# A nanobody against an SCP2 sterol-binding domain-containing protein

The target is an SCP2 sterol-binding domain-containing protein from Chloroflexota, possibly a single domain of it. All structures and binding effects here are computed predictions, not experimental measurements.

Target sequence: MVERFDPEKVAGIDAAIQFDLSGDGGGMYWLRIAPSGVQTGEGSVDSPKMTLKASADDFATMIGGGLNPMQAFMTGKIKIQGDTGLALKLMPMING

Starting nanobody (VHH): QWQLVESGGGLVQAGGSLRLSCTASGFTSPIILEGWYRQTAGNEREWVAFIDSLGSTNYADSVKGRFTISRDNAKNTVYLQMNSLKPEDTAVYYCATRLDIENPRPHWGQGTPVTVSS

Folding the sequences together gives this model.
């Protein structure tokens, strides 16, 4: 996940993102994008800029390239709480 | 009440072109993602192209280089320009939209049939 984010491509983003993954292999994870770089960890963050909710299986398939992120968002396989504009900025980075 | 009005479908020979239009009205929340799906008899709807509110586009591999999605925000209309059409592009094409609301379901148009003859 972190390896998919080029610091130059995330320039101008300074945000904490919460992941809330359900099902087997799920859990709470976070991603911090900042001028200093991109970090990730387990657990919850306070006041995330956005929260992505999905099943762990759907999320893994999406990260692996088997599920287009825009299609997943259109159909509700991923749900976004908070800043949807940030989510739209990040989706192309998942596809490469 | 909201509406999605599709137009531009029809019969065309292989190698030809069509432009589909989808005009949105009556939505009370911002539309953040719009796109086209298509469906053949006996199959699930498959996605074709998406355009988001930031102007970013994405295409299914089967249509890349031949189809172009675009949007006219002043008319609330999304276009799908279909060039170099093939018989396998024959389907009912559906416009779909996603609003900026938590846990939304997509809104669908009624569909516009496209037939590509060999």
């Amino acid at each position: 996940m972190v390896e998919r984010f080029d610091p130059e491509k995330v320039a101008g983003i300074d945000a904490a993102i919460q992941f809330d993954l359900s099902g087997d292999g799920g859990g709470m994870y976070w991603l911090r994008i900042a001028p200093s770089g991109v970090q990730t960890g387990e657990g919850s963050v306070d006041s995330p800029k956005m929260t992505l909710k999905a099943s762990a299986d759907d999320f893994a398939t999406m990260i692996g390239g088997g599920l287009n992120p825009m299609q997943a968002f259109m159909t509700g396989k991923i749900k976004i709480q908070g800043d949807t504009g940030l989510a739209l900025k990040l989706m192309p980075m998942i596809n490469g | 009440q909201w509406q999605l009005v599709e137009s531009g479908g029809g019969l065309v020979q292989a190698g030809g072109s069509l432009r589909l239009s989808c005009t949105a009205s009556g939505f009370t929340s911002p539309i953040i993602l719009e796109g086209w799906y298509r469906q053949t008899a006996g199959n699930e709807r498959e996605w074709v192209a998406f355009i988001d509110s930031l102007g970013s586009t994405n295409y299914a591999d089967s249509v890349k280089g031949r189809f172009t999605i675009s949007r006219d925000n002043a008319k609330n209309t999304v276009y799908l320009q279909m060039n170099s059409l093939k018989p396998e592009d024959t389907a009912v094409y559906y416009c779909a939209t996603r609003l900026d609301i938590e846990n939304p379901r997509p809104h669908w148009g009624q569909g516009t049939p496209v037939t590509v003859s060999s």

Numbering is sequential along each chain and follows no antibody scheme.

The starting design sits on a largely helical surface. Binder residues L33, Y37, F50, A96, R98 and P106 surround target M74, while binder I32 lies against target F73 and binder D52 and L54 meet target L88. Hydrogen bonds run from binder W47, N58, D100 and E102 to target Q71, N68, T84 and Q81, respectively, and from binder R98 to the backbone of target F73.

Each trial changes binder residues in the best design so far and is compared with that design.

## Trial 1: L33V/N103T

L33V/N103T is predicted to weaken binding. L33 in CDR1 rests against target M70 and M74, and N103 in CDR3 against target K79. The variant has no reliable placement, so its contacts are unknown. Valine may be too short to reach both methionines, though either change could be responsible. The starting design stays.

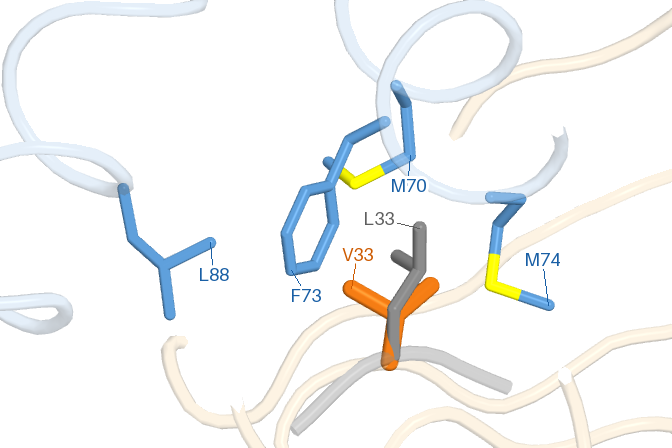
L33V, with the old side chain in gray, the new one in orange, and target M70, F73, M74 and L88 in blue. Here and below, any dashes link polar atoms that lie close in one sampled model; a bond that most other predictions lack is treated as absent in the text.

## Trial 2: F50W/N103E

With F50W/N103E, the modelled interface deteriorates. F50 in CDR2 lies across target M70, Q71 and M74, where a larger indole may not fit. Glutamate at 103 could in principle pair with target K79, but there is no dependable pose to support that. Neither change is kept.

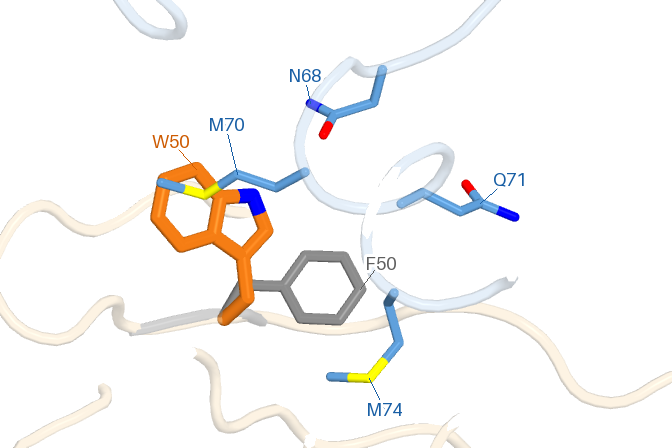
F50W near target N68, M70, Q71 and M74, with the variant laid onto the earlier design's pose.

## Trial 3: N58S/P104S

N58S/P104S is expected to help. The smaller serine at CDR2 position 58 preserves the hydrogen bond to target N68, while CDR3 position 104 has no lasting target contact before or after. The contacts do not explain the gain. Both changes are carried forward.

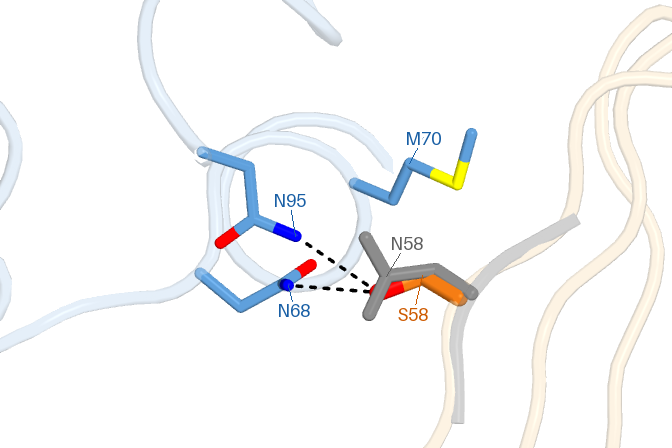
N58S beside target N68, M70 and N95.

## Trial 4: D52M/T97V

D52M/T97V leaves predicted binding about the same. Methionine at CDR2 position 52 keeps the aspartate's contacts with target M70 and L88 and extends to M91 and P92. Binder S58 also meets target M70, and position 97 only grazes target M74 with either side chain. The wider nonpolar contact brings no net benefit in this pair, which is set aside.

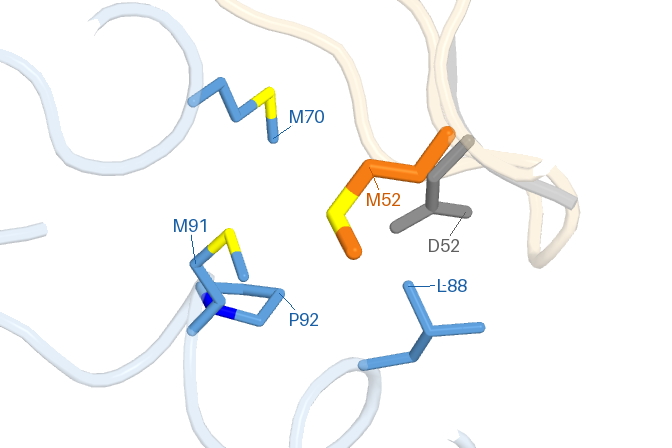
D52M among target M70, L88, M91 and P92.

## Trial 5: I32L/L33I

I32L/L33I is predicted to weaken binding greatly. In CDR1, I32 touches target F73 and L33 touches target M70 and M74; after the swap, the nanobody cannot be placed with confidence. Leucine and isoleucine are equal in size but branch differently, which suggests that shape matters here. The swap is dropped.

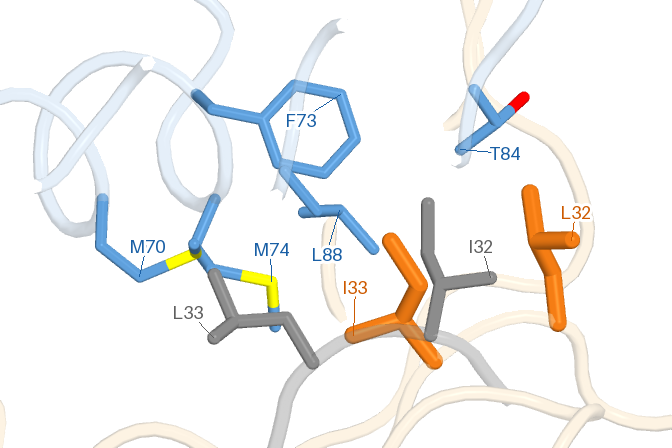
I32L and L33I with target M70, F73, M74, T84 and L88.

## Trial 6: E34T/P106V

With E34T/P106V, the modelled interface improves substantially. CDR1 position 34 still only brushes target M74, and valine takes over proline's contact with that methionine from CDR3. Elsewhere, binder I32 gains target T84 and L88, and the hydrogen bond to target Q71 passes from framework W47 to Y37.

Removing a charge near a nonpolar patch, or freeing the backbone from proline's ring, may let the binder settle better, but the two effects cannot be separated. This becomes the best design so far.

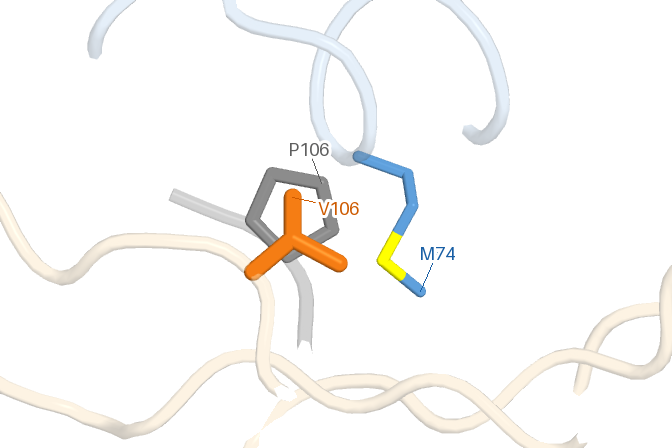
P106V next to target M74.

## Trial 7: I32L/L33I

I32L/L33I, now on the design carrying T34 and V106, is again expected to hurt badly. L32 retains contact with target F73, T84 and L88. I33 keeps target M74 but trades M70 for F73 and L88. Binder Y37 loses target Q71 and M74, and the hydrogen bond to Q71 returns to binder W47. Altered branching in CDR1 may therefore disturb how the framework sits. The swap is not kept.

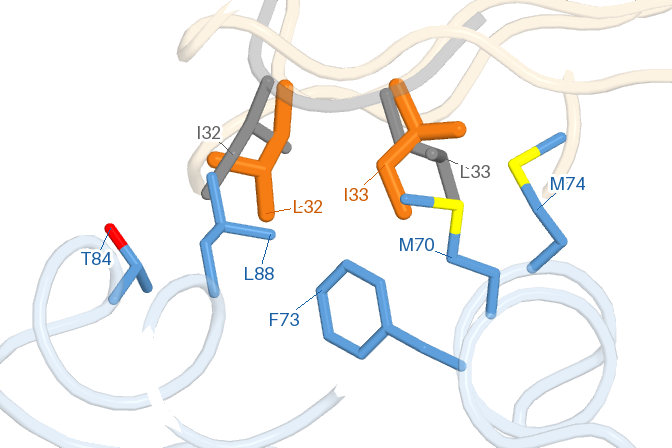
The I32L/L33I pair against target M70, F73, M74, T84 and L88.

## Trial 8: E102T/V106F

E102T/V106F is predicted to weaken binding sharply. These CDR3 positions contact target Q81 and M74, respectively, and the variant yields no trustworthy pose. Threonine may fall short of Q81, or phenylalanine may overfill the space beside M74. The binder keeps E102 and V106.

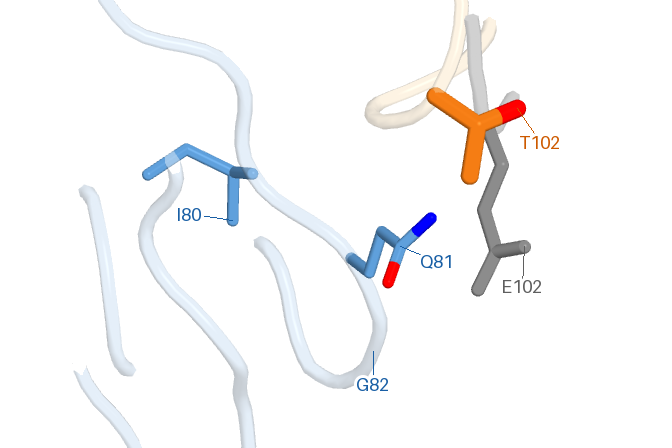
E102T alongside target I80, Q81 and G82.

## Trial 9: I32W/L33F

Under I32W/L33F, the modelled interface deteriorates severely. The aliphatic pair covers target M70, F73, M74, T84 and L88, whereas the aromatic pair leaves the binder's position uncertain. Although this surface is mostly hydrophobic, it may lack room for the large, rigid rings. Both changes are discarded.

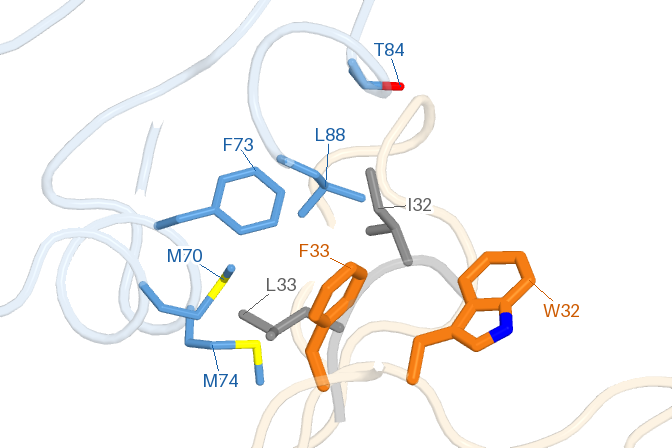
I32W and L33F near target M70, F73, M74, T84 and L88.

## Trial 10: G35F/N103Q

G35F/N103Q is expected to hurt considerably. G35 in CDR1 lies just within reach of target M74, and N103 by now has no persistent target contact. The new contacts cannot be read reliably, but a phenyl ring in place of glycine could crowd the binder residues around M74. The best design so far is unchanged.

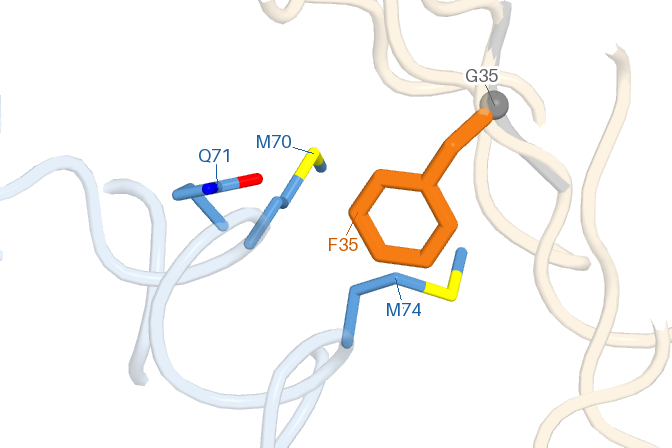
G35F near target M70, Q71 and M74, with the variant superimposed on the earlier design's pose.

## Trial 11: L54I/D100L

L54I/D100L is predicted to weaken binding markedly. Isoleucine at CDR2 position 54 still meets target L88. Leucine at CDR3 position 100 touches target T84 but cannot make the aspartate's hydrogen bond to it, and binder I32 loses target L88. Either loss could contribute, and the pair is not adopted.

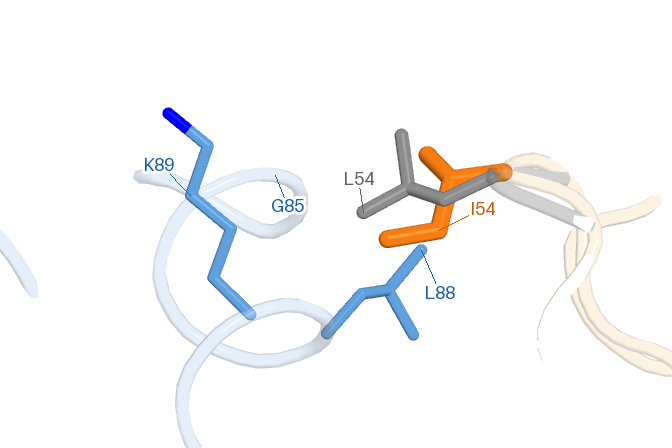
L54I beside target G85, L88 and K89.

## Trial 12: L54W/T97M

With L54W/T97M, the modelled interface deteriorates greatly. Tryptophan keeps target L88 and adds G85, while binder D52 loses its contact with L88. CDR3 position 97 remains at the fringe of target M74. These small shifts do not readily explain so large a decline, though added bulk at either site may strain the loops. L54 and T97 stay.

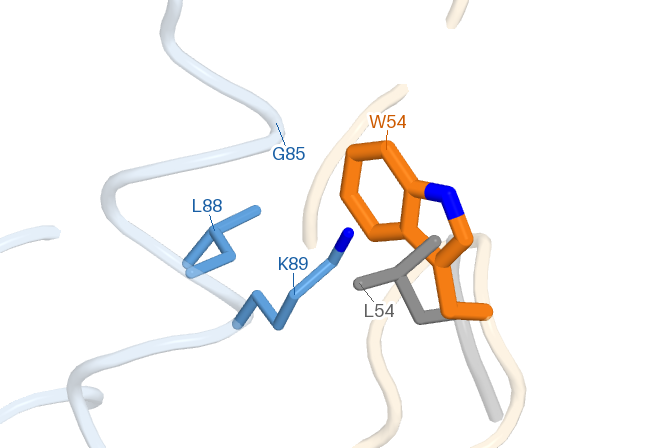
L54W with target G85, L88 and K89.

## Trial 13: S53R/S104P

S53R/S104P is predicted to strengthen binding. Serine at CDR2 position 53 scarcely reaches target L88, whereas the longer arginine lies against it. Position 104 returns to its starting proline, still without steady contact. Binder I101 gains target F73, I80 and T84, while binder I32 gives up target T84 and L88 and binder Y37 leaves target M74.

Arginine's aliphatic stem may suit L88, and proline may hold CDR3 in a shape that presents I101, but neither change is tested alone. Both are carried forward.

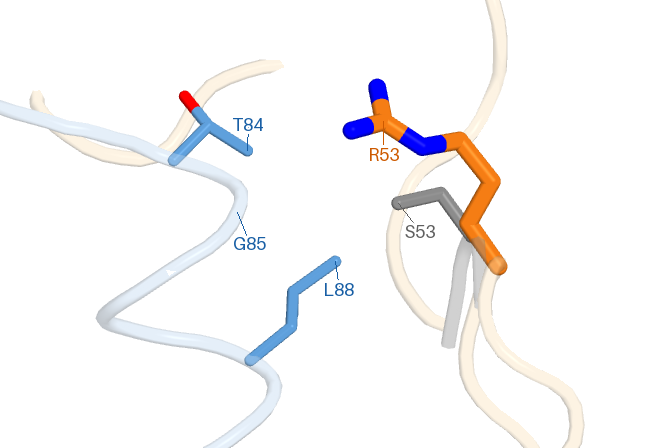
S53R near target T84, G85 and L88.

## Trial 14: L33F/S56T

L33F/S56T is expected to hurt severely. L33 now spans target M70, F73 and M74, and S56 in CDR2 touches target P92. No convincing pose emerges for the variant. As in trial 9, phenylalanine at 33 may be too bulky, although threonine's extra methyl group could also interfere. Neither change is retained.

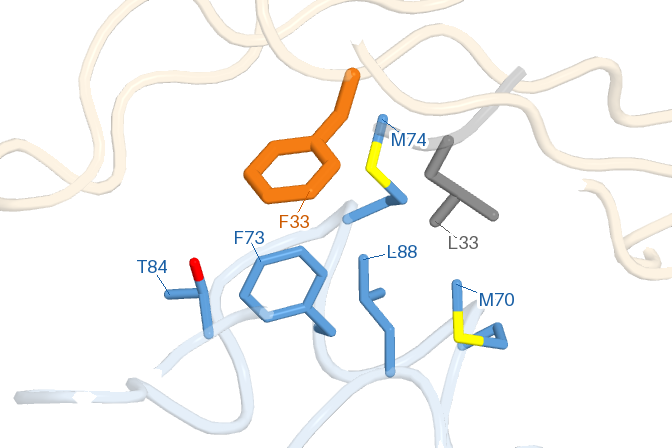
L33F among target M70, F73, M74, T84 and L88.

## Trial 15: S58N/I101F

S58N/I101F is predicted to weaken binding by a wide margin. Asparagine at 58 keeps the hydrogen bond to target N68. F101 retains target F73, I80, T84 and A87, adds L88 and M91, and forms a backbone-to-backbone hydrogen bond with I80. Binder Y37 regains target M74, but binder E102 loses its hydrogen bond to the backbone of target G82.

The mostly richer contacts do not account for the result. The ring may displace CDR3, or asparagine may undo the gain of trial 3. S58 and I101 remain.

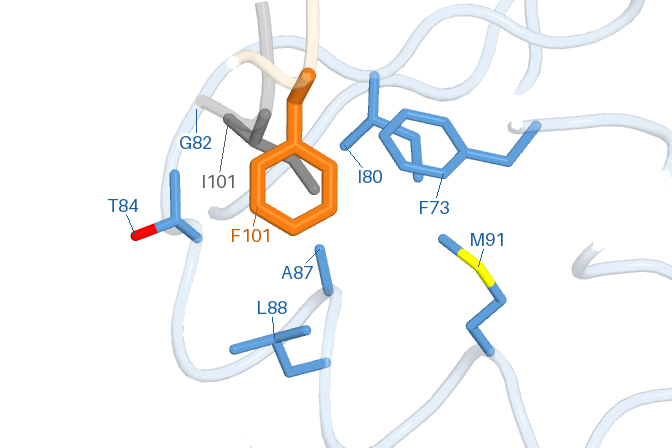
I101F with target F73, I80, G82, T84, A87, L88 and M91.

## Trial 16: D52E/A96V

With D52E/A96V, the modelled interface deteriorates steeply. D52 contacts target M70, A96 in CDR3 skims target M74, and the variant's placement is unresolved. A longer residue at 52 is tolerated in trial 4, so length alone is an unlikely cause; a repositioned charge or crowding at 96 is more plausible. The pair is dropped.

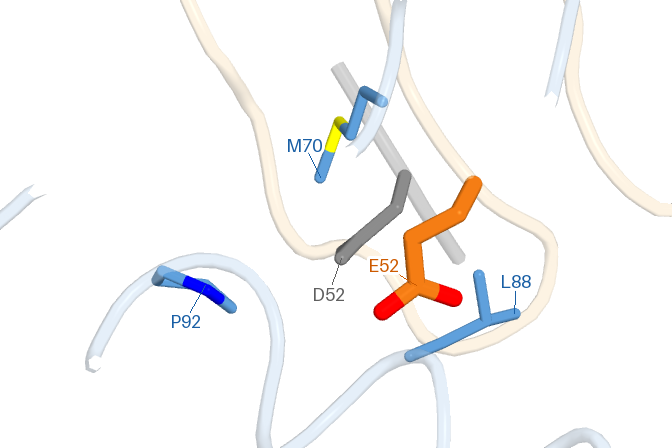
D52E near target M70, L88 and P92.

## The final design

The best design overall comes from trial 13 and differs from the start by E34T/S53R/N58S/P106V. It is predicted to bind far better than the starting design, and its interface is modelled with confidence.

Final sequence: QWQLVESGGGLVQAGGSLRLSCTASGFTSPIILTGWYRQTAGNEREWVAFIDRLGSTSYADSVKGRFTISRDNAKNTVYLQMNSLKPEDTAVYYCATRLDIENPRVHWGQGTPVTVSS

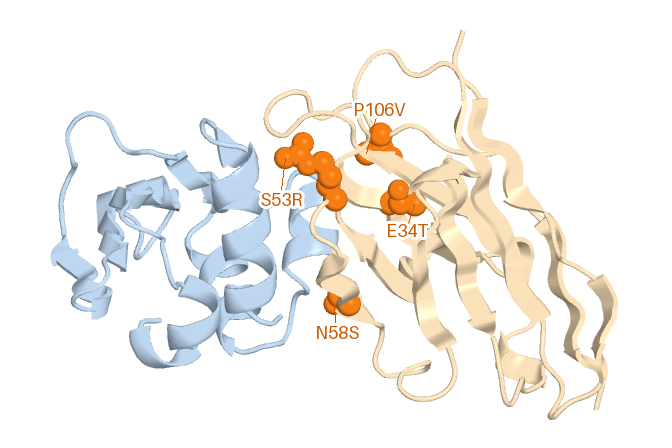
The final complex, with the target in pale blue, the binder in pale orange, and side chains that differ from the start as orange spheres.

## What this target wants from a binder

The predictions favor a closely fitted hydrophobic cover for target M70, F73 and M74, built from medium-sized aliphatic side chains at binder I32, L33, I101 and V106 and a phenyl ring at F50. Next to this core, binder R53 and L54 offer aliphatic surface to target L88, while D52 touches target M70 and the small S56 meets target P92. Near target M74, the preferred design has uncharged T34 and compact G35 and A96.

The favored polar side chains supply hydrogen bonds: binder S58 to target N68, Y37 to target Q71, and R98 and E102 to the backbones of target F73 and G82, respectively.

The predictions argue against altered branching at binder positions 32 and 33, against new or larger aromatic rings at 32, 33, 35, 50, 54, 101 and 106, and against replacing the acidic residues at 100 and 102 with leucine and threonine. Every change comes paired with another, so these preferences for single positions are inferences. Overall, the models favor preserving the fit around target M70, F73 and M74 over simply adding bulk or contacts.